# Mutating a minibinder against an ImmA/IrrE family metallo-endopeptidase

The target is a bacterial metallo-endopeptidase of the ImmA/IrrE family, or possibly one domain of it. The site spans several strands, a helical segment and neighbouring loops, and mixes hydrophobic side chains with charged ones.

Target sequence: MEFIKIMEKVADLNSLSIKDMIESEGIDVIYDEVLCYGRDSRIDKGYGQVVIFVKPDLPEQYEKFLLLHELGHFHLHMTTGISDAALQIRNIRREENEANIFACLYLLDNQIYDSEYYDTYLCSVGVPSKIADYVQECIYQYKQVRKWGNKWMRLEC

Starting binder, 82 residues: SEVDEDVKVEEVYRKKDYVVIMFIYEGNELTIIMLKSAPPTTKANVTFTDVKSGSTQVLELEVRRDKDGNYSLRLLKHEIIN

Structure prediction before any mutation:
């Protein structure tokens, strides 16, 4: 999925709190270490019910990031782009990266044009440092592609 | 591929309107979420990343609920998507 498409999805949702996103979709959250299967969180979909499993007693900001990560899976990989998703080979690493980008863009409110460095802020709001570093690189690469693409498009006019 | 084998239910978490059925398949800890309002015999698909191979796989299971509210599982299909 293209970076801009993730930004568009976040823009559709960023007026909603995490709680409101969860409630509006009928998603249930279960705090249980065993049901997380060695992860800090995961999402699962059954017949008519979606459930996010989260380890109990995590730091509040880190839990918020995990809920946004699982909501990223919900909105990007479970409910939209059915025809496009059917044409794409699933890639678990790509899907995890996309969910992390979704979570970080939500936390940034899509404000990616005011700075070149977001990793310290993202870490301060609960994002693990490795993920914050990766997403910062993704933002940088996206901005470089659009900067050069816009330049070339104007030259063709 | 089509398969026809019983699957052991490890645990059932019971919520107001649904259950979470836990089982193990070839070393993978997996769940099925099933509405209590679902028919007593229902098919469910489980998509997971296999811990041994790292591939994406799909199981199709038959979920049966008896008159006492006990659940049993039967594996119907196993596919590897990659």
């Amino acid at each position: 999925m293209e970076f801009i498409k993730i930004m568009e999805k976040v823009a559709d949702l960023n007026s909603l709190s995490i709680k409101d996103m969860i409630e509006s979709e009928g998603i249930d959250v279960i705090y249980d270490e065993v049901l997380c299967y060695g992860r800090d969180s995961r999402i699962d979909k059954g017949y008519g019910q979606v459930v996010i499993f989260v380890k109990p007693d995590l730091p509040e900001q880190y839990e918020k990031f995990l809920l946004l990560h699982e909501l990223g899976h919900f909105h990007l990989h479970m409910t939209t782009g059915i025809s496009d998703a059917a044409l794409q080979i699933r890639n678990i690493r790509r899907e995890e990266n996309e969910a992390n980008i979704f979570a970080c863009l939500y936390l940034l409110d899509n404000q990616i044009y005011d700075s070149e460095y977001y990793d310290t802020y993202l870490c301060s709001v609960g994002v693990p440092s490795k993920i914050a570093d990766y997403v910062q690189e993704c933002i940088y690469q996206y901005k470089q592609v659009r900067k050069w693409g816009n330049k070339w498009m104007r030259l063709e006019c | 591929s089509e398969v026809d084998e019983d699957v052991k239910v490890e645990e059932v978490y019971r919520k107001k309107d649904y259950v979470v059925i836990m089982f193990i398949y070839e070393g993978n800890e997996l769940t099925i979420i099933m509405l209590k309002s679902a028919p007593p015999t229902t098919k469910a698909n489980v998509t997971f990343t296999d811990v041994k191979s790292g591939s994406t796989q799909v199981l199709e299971l038959e979920v049966r609920r008896d008159k006492d509210g006990n659940y049993s599982l039967r594996l119907l299909k196993h596919e590897i998507i990659n």

All structures and binding outcomes here are computed predictions, and none comes from an experiment. Each variant makes one mutation in the reference, the best design so far, and replaces it only if predicted binding is stronger.

## 1. A44->T

Binder A44, on strand 4, has no consistent contact with the target. With threonine, predicted binding is stronger, and this variant becomes the reference. T44 makes no consistent contact either, so the interface does not explain the gain. Threonine's preference for strands may help the fold.

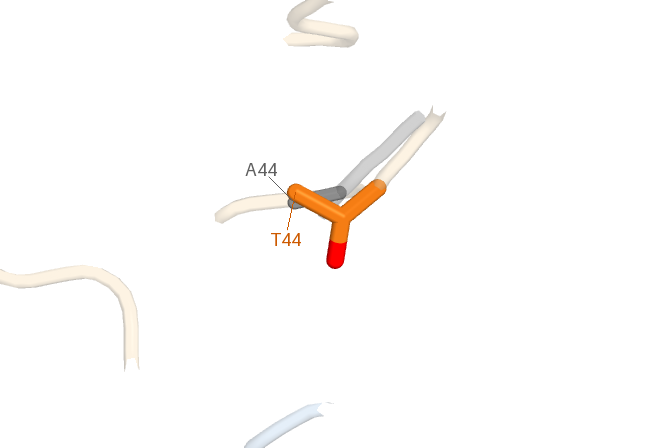
Binder A44->T, with the old side chain gray and the new one orange; target residues, blue in close-ups, are too distant to appear here. Only one of the repeated predictions is pictured each time, with dashes for its possible hydrogen bonds; a bond that most other predictions lack is treated as absent in the text.

## 2. E29->D

On strand 3, binder E29 rests against target Y37. Shortening it to aspartate weakens predicted binding. The variant cannot be placed reliably on the target, so its contacts are unknown. A charge held closer to the backbone may suit this spot poorly.

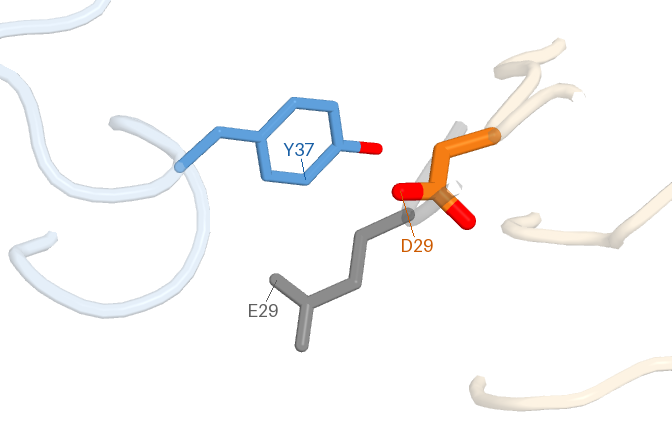
Binder E29->D beside target Y37.

## 3. I81->H

Binder I81, on strand 6, touches target Q88. Predicted binding is weaker with histidine, and the modelled arrangement is uncertain. A polar ring may be a poor substitute for a branched, strand-favoring hydrophobic side chain.

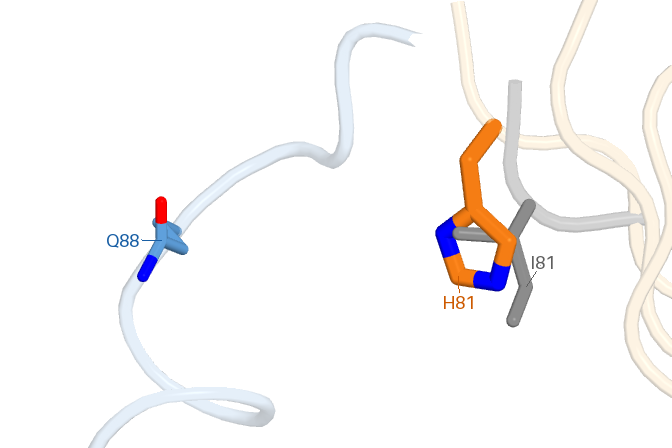
Binder I81->H with target Q88.

## 4. M34->Y

Tyrosine replaces binder M34, a strand 3 residue lying against target Y47. The result is weaker predicted binding, with no dependable model of the complex. Flexible methionine may adapt to the target's ring in a way that a second rigid ring cannot.

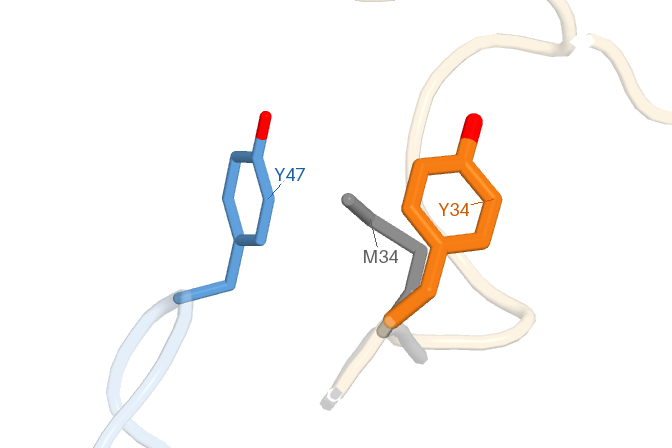
Binder M34->Y next to target Y47.

## 5. A38->D

Binder A38 meets the same target Y47 from a loop. Aspartate here makes predicted binding far weaker and leaves the binder's position unresolved. A plausible cost is stripping water from a carboxylate pressed against an aromatic ring.

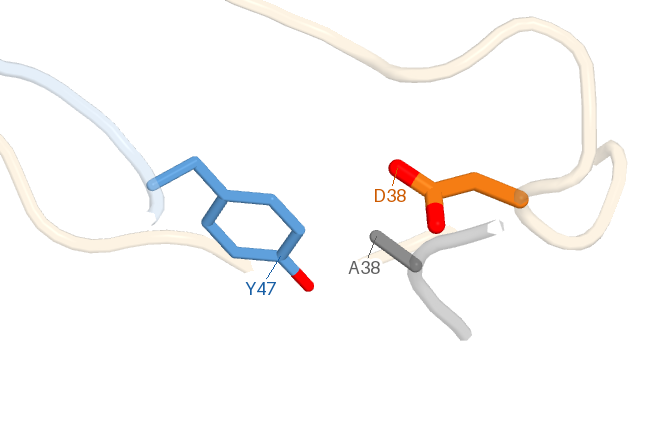
Binder A38->D and target Y47.

## 6. L35->Y

In the reference, binder L35 on strand 3 sits against target G48. Predicted binding becomes much weaker with tyrosine, and no trustworthy placement emerges. Contact with glycine means a close approach to the target's backbone, which probably leaves little room for a long ring.

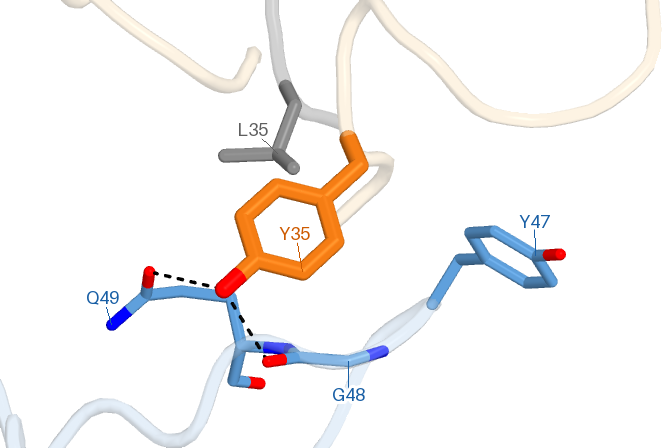
Binder L35->Y with target Y47, G48 and Q49.

## 7. T31->G

Binder T31, on strand 3, touches target Y37 and hydrogen-bonds to target R42 and D44. Removing its side chain gives far weaker predicted binding. The new geometry is uncertain, but glycine has no hydroxyl to offer these charged partners, and it may also loosen the strand.

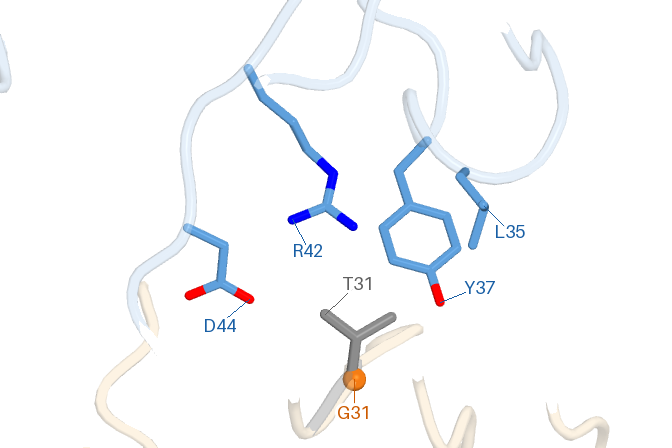
Binder T31->G, laid onto the earlier design's pose, with target L35, Y37, R42 and D44.

## 8. Y18->F

From strand 2, binder Y18 hydrogen-bonds to target D28 and lies against target D28, I30, Q49 and V51. Phenylalanine keeps the ring without the hydroxyl. Predicted binding is weaker, and the complex is not modelled reliably. The hydroxyl's bond to the target aspartate is the likeliest loss.

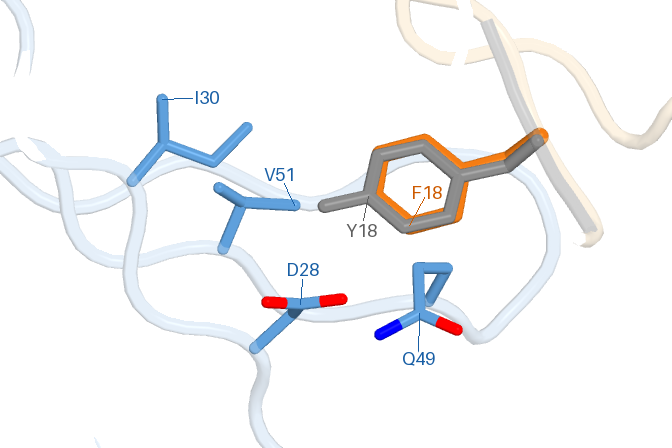
Binder Y18->F among target D28, I30, Q49 and V51.

## 9. A38->Y

Binder A38, the loop residue touching target Y47, now becomes tyrosine. Predicted binding weakens, and the new contacts cannot be read with confidence. Since both an acid and an aromatic fall behind alanine, this position probably favors a small, uncharged side chain.

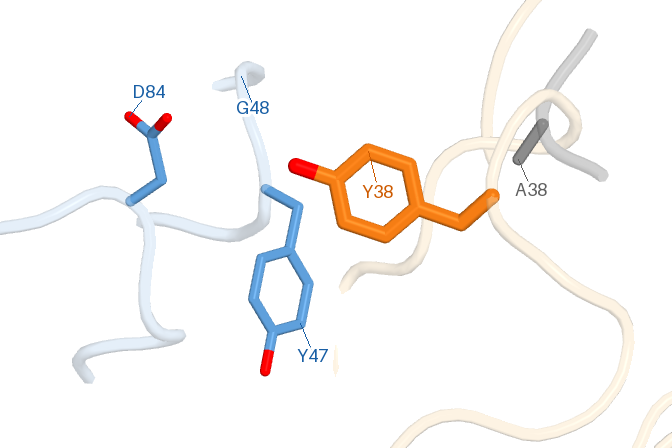
Binder A38->Y with target Y47, G48 and D84.

## 10. E11->Y

Binder E11, on strand 1, makes no lasting contact with the target. Tyrosine gives stronger predicted binding and joins T44 in the reference.

Y11 hydrogen-bonds to target D32 and lies against target D32, V34 and L35. Nearby, binder Y13 picks up target D32, and target L35 gains binder V20 while losing binder M22. Binder T31 trades its packing against target Y37 for a hydrogen bond and loses its bond to target D44. Tyrosine seems to suit this mixed patch, covering hydrophobic helix residues with its ring and donating a hydrogen bond to an acid that glutamate would repel.

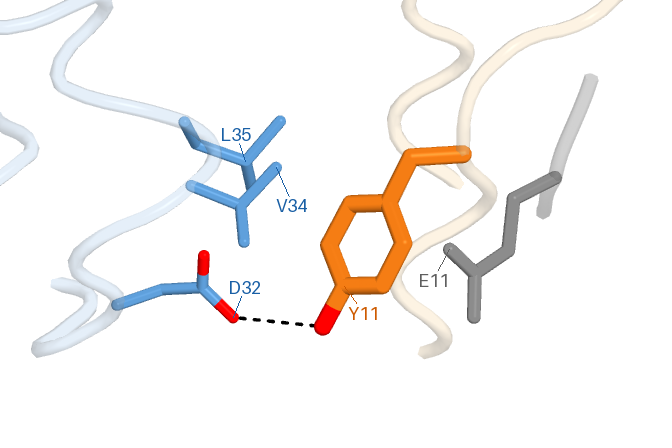
Binder E11->Y with target D32, V34 and L35.

## 11. Y11->R

Arginine replaces binder Y11, which bonds to target D32 and covers target V34 and L35. Predicted binding is far weaker. R11 only grazes target V34 and forms no salt bridge with D32. Binder M22 regains target L35, binder Y13 loses target I30, and binder T31 switches a hydrogen bond from target Y37 to D44. Opposite charge apparently cannot replace the ring's coverage of this patch.

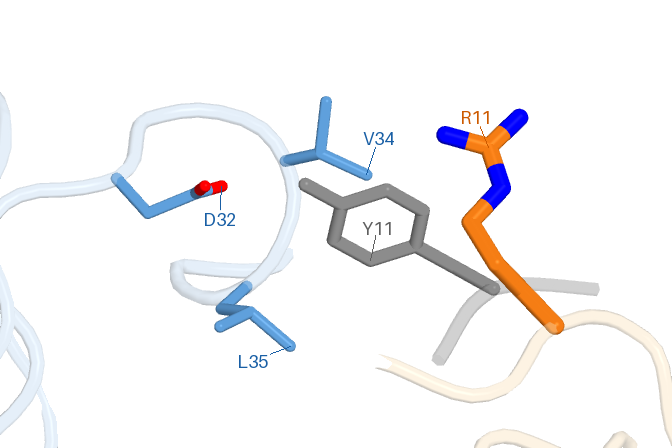
Binder Y11->R with target D32, V34 and L35.

## 12. T56->I

Binder T56, on strand 5, just brushes target I89. Isoleucine leaves predicted binding essentially unchanged, so the reference keeps threonine. I56 makes similarly faint contact with target L87, which suggests that the position is too peripheral for extra hydrophobic surface to matter.

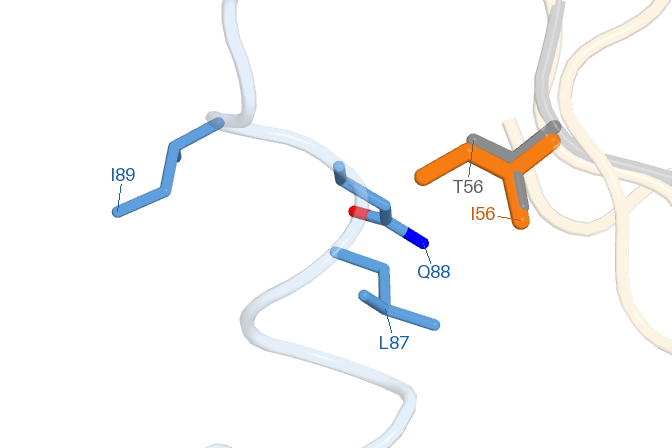
Binder T56->I near target L87, Q88 and I89.

## 13. E29->G

Binder E29, against target Y37, now loses its side chain altogether. Predicted binding is far stronger, and G29 is carried forward with Y11 and T44.

Glycine only skims target Y37, R42 and I89. Around it, binder I24 now reaches target Y37, and binder M22 gains target V34 and L35. Hydrogen bonds to target Y37 from binder T31 and the binder L30 backbone disappear, as does the contact between binder Y18 and target I30. Removing the acid may let the target's Y37 loop settle against hydrophobic residues on binder strand 2. Aspartate, which keeps the charge and much of the bulk, would offer no such relief.

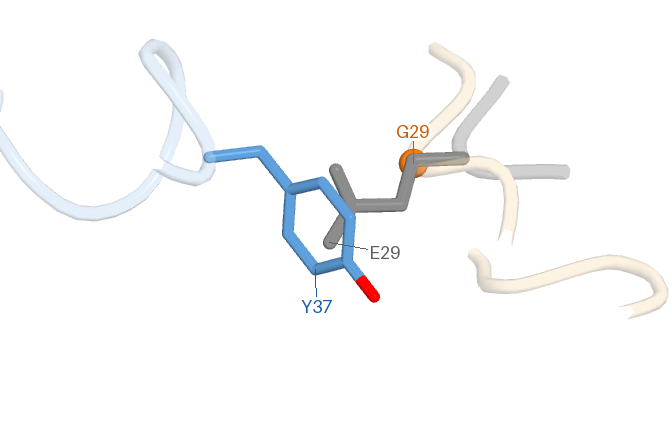
Binder E29->G beside target Y37.

## 14. I33->Q

Binder I33, on strand 3, nestles against target D44, K45, G46 and V51. With glutamine, predicted binding is much weaker and the binder's placement is doubtful. A polar amide probably fits poorly where isoleucine covers the target's strand backbone and valine.

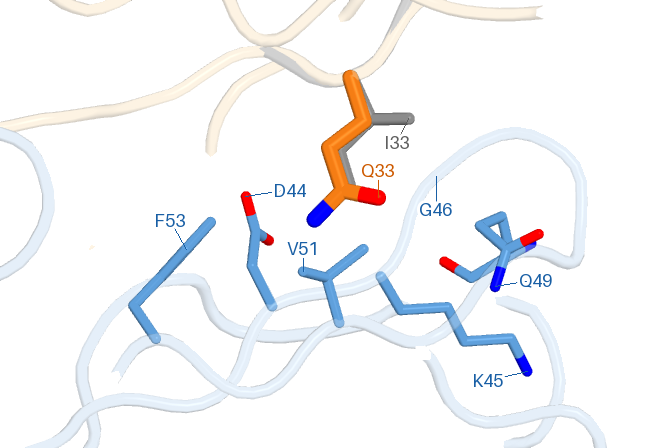
Binder I33->Q, laid onto the earlier design's pose, with target D44, K45, G46, Q49, V51 and F53.

## 15. Y18->M

Binder Y18 currently bonds to target D28 and touches target Q49 and V51. Methionine yields weaker predicted binding. M18 keeps only target V51, while binder Y13 loses target D32 and binder K15 loses target I30. As with phenylalanine, hydrophobic contact without the hydroxyl appears to fall short.

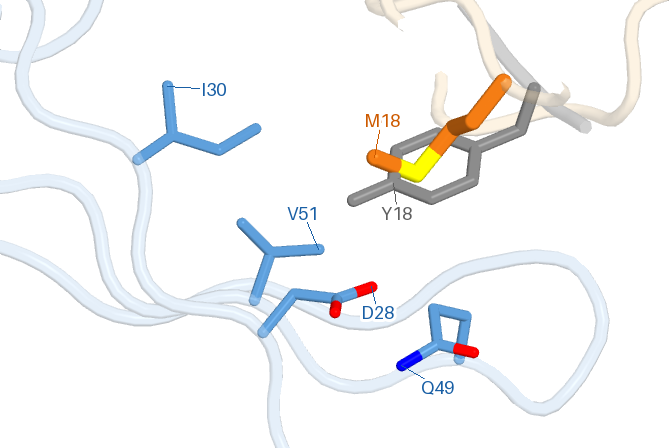
Binder Y18->M among target D28, I30, Q49 and V51.

## 16. I33->F

Phenylalanine takes the place of binder I33 against target D44, K45, G46 and V51. The variant's predicted binding is far weaker. F33 keeps those partners and adds target F53, and binder K15 gains a salt bridge to target D28, but binder T31 loses its hydrogen bond to target R42. The contacts alone hardly explain so large a drop, though the ring may wedge the strands out of alignment. Together with glutamine, this suggests that both shape and hydrophobicity matter here.

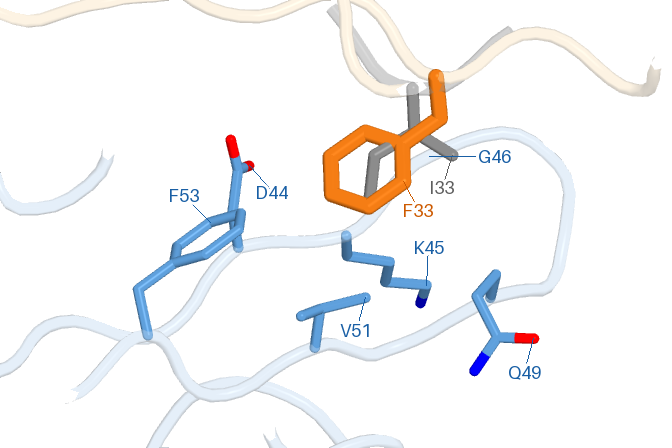
Binder I33->F with target D44, K45, G46, Q49, V51 and F53.

## 17. Y13->P

Binder Y13, on strand 1, lies across target I30, D32 and L35. Proline makes predicted binding much weaker. P13 has no persistent contact with the target, and because it lacks a backbone NH, it may also distort the strand that carries binder Y11.

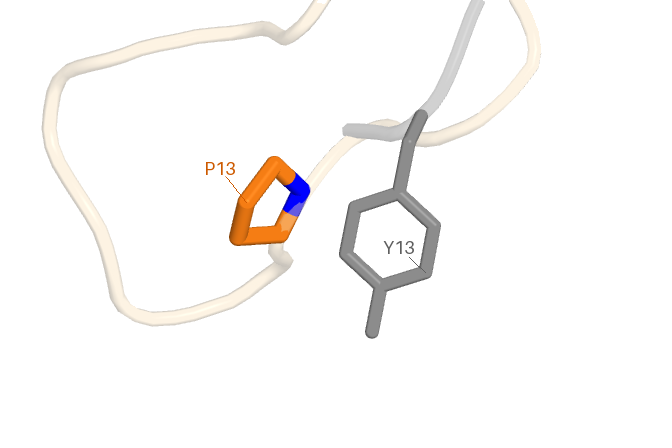
Binder Y13->P, with the old binder laid onto the new pose and no target residue near enough to draw.

## The best design and what the predictions favor

Variant 13 ranks highest, combining E11->Y, E29->G and A44->T. Its predicted binding is far stronger than that of the starting binder, and its interface is modelled with confidence.

Final sequence: SEVDEDVKVEYVYRKKDYVVIMFIYEGNGLTIIMLKSAPPTTKTNVTFTDVKSGSTQVLELEVRRDKDGNYSLRLLKHEIIN

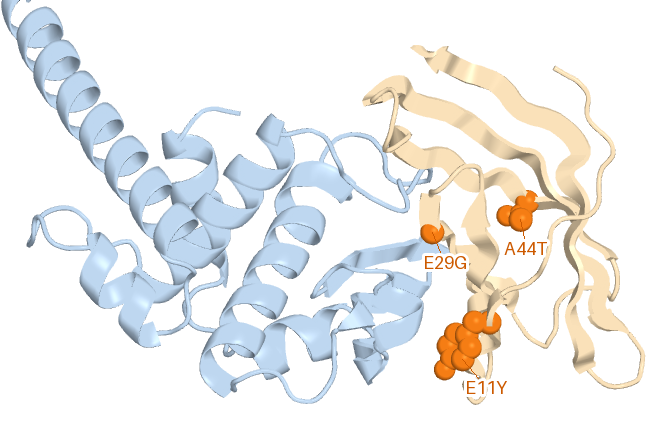
The whole final complex, with the target pale blue, the binder pale orange and side chains that differ from the start as orange spheres.

On binder strands 1 and 2, the predictions favor tyrosines at 11, 13 and 18. Their rings cover target I30, V34, L35 and V51, while Y11 and Y18 hydrogen-bond to target D32 and D28, respectively. Binder V20, M22 and I24 extend the hydrophobic surface toward target F53 and Y37, and binder T47 pairs its backbone with target Q88, though no variant tests these positions.

Along binder strand 3, the predictions favor glycine at 29, threonine at 31 for target R42 and D44, and a compact, branched hydrophobic residue at 33. Binder M34, L35 and a small residue at 38 suit the region around target Y47. Away from the interface, threonine is preferred to alanine at binder position 44.

The models disfavor binder acids at 11, 29 and 38, aromatic rings at 33, 34, 35 and 38, and polar replacements for the isoleucines at 33 and 81. They also argue against arginine at 11, proline at 13, and giving up the hydroxyl-bearing side chains at 18 and 31.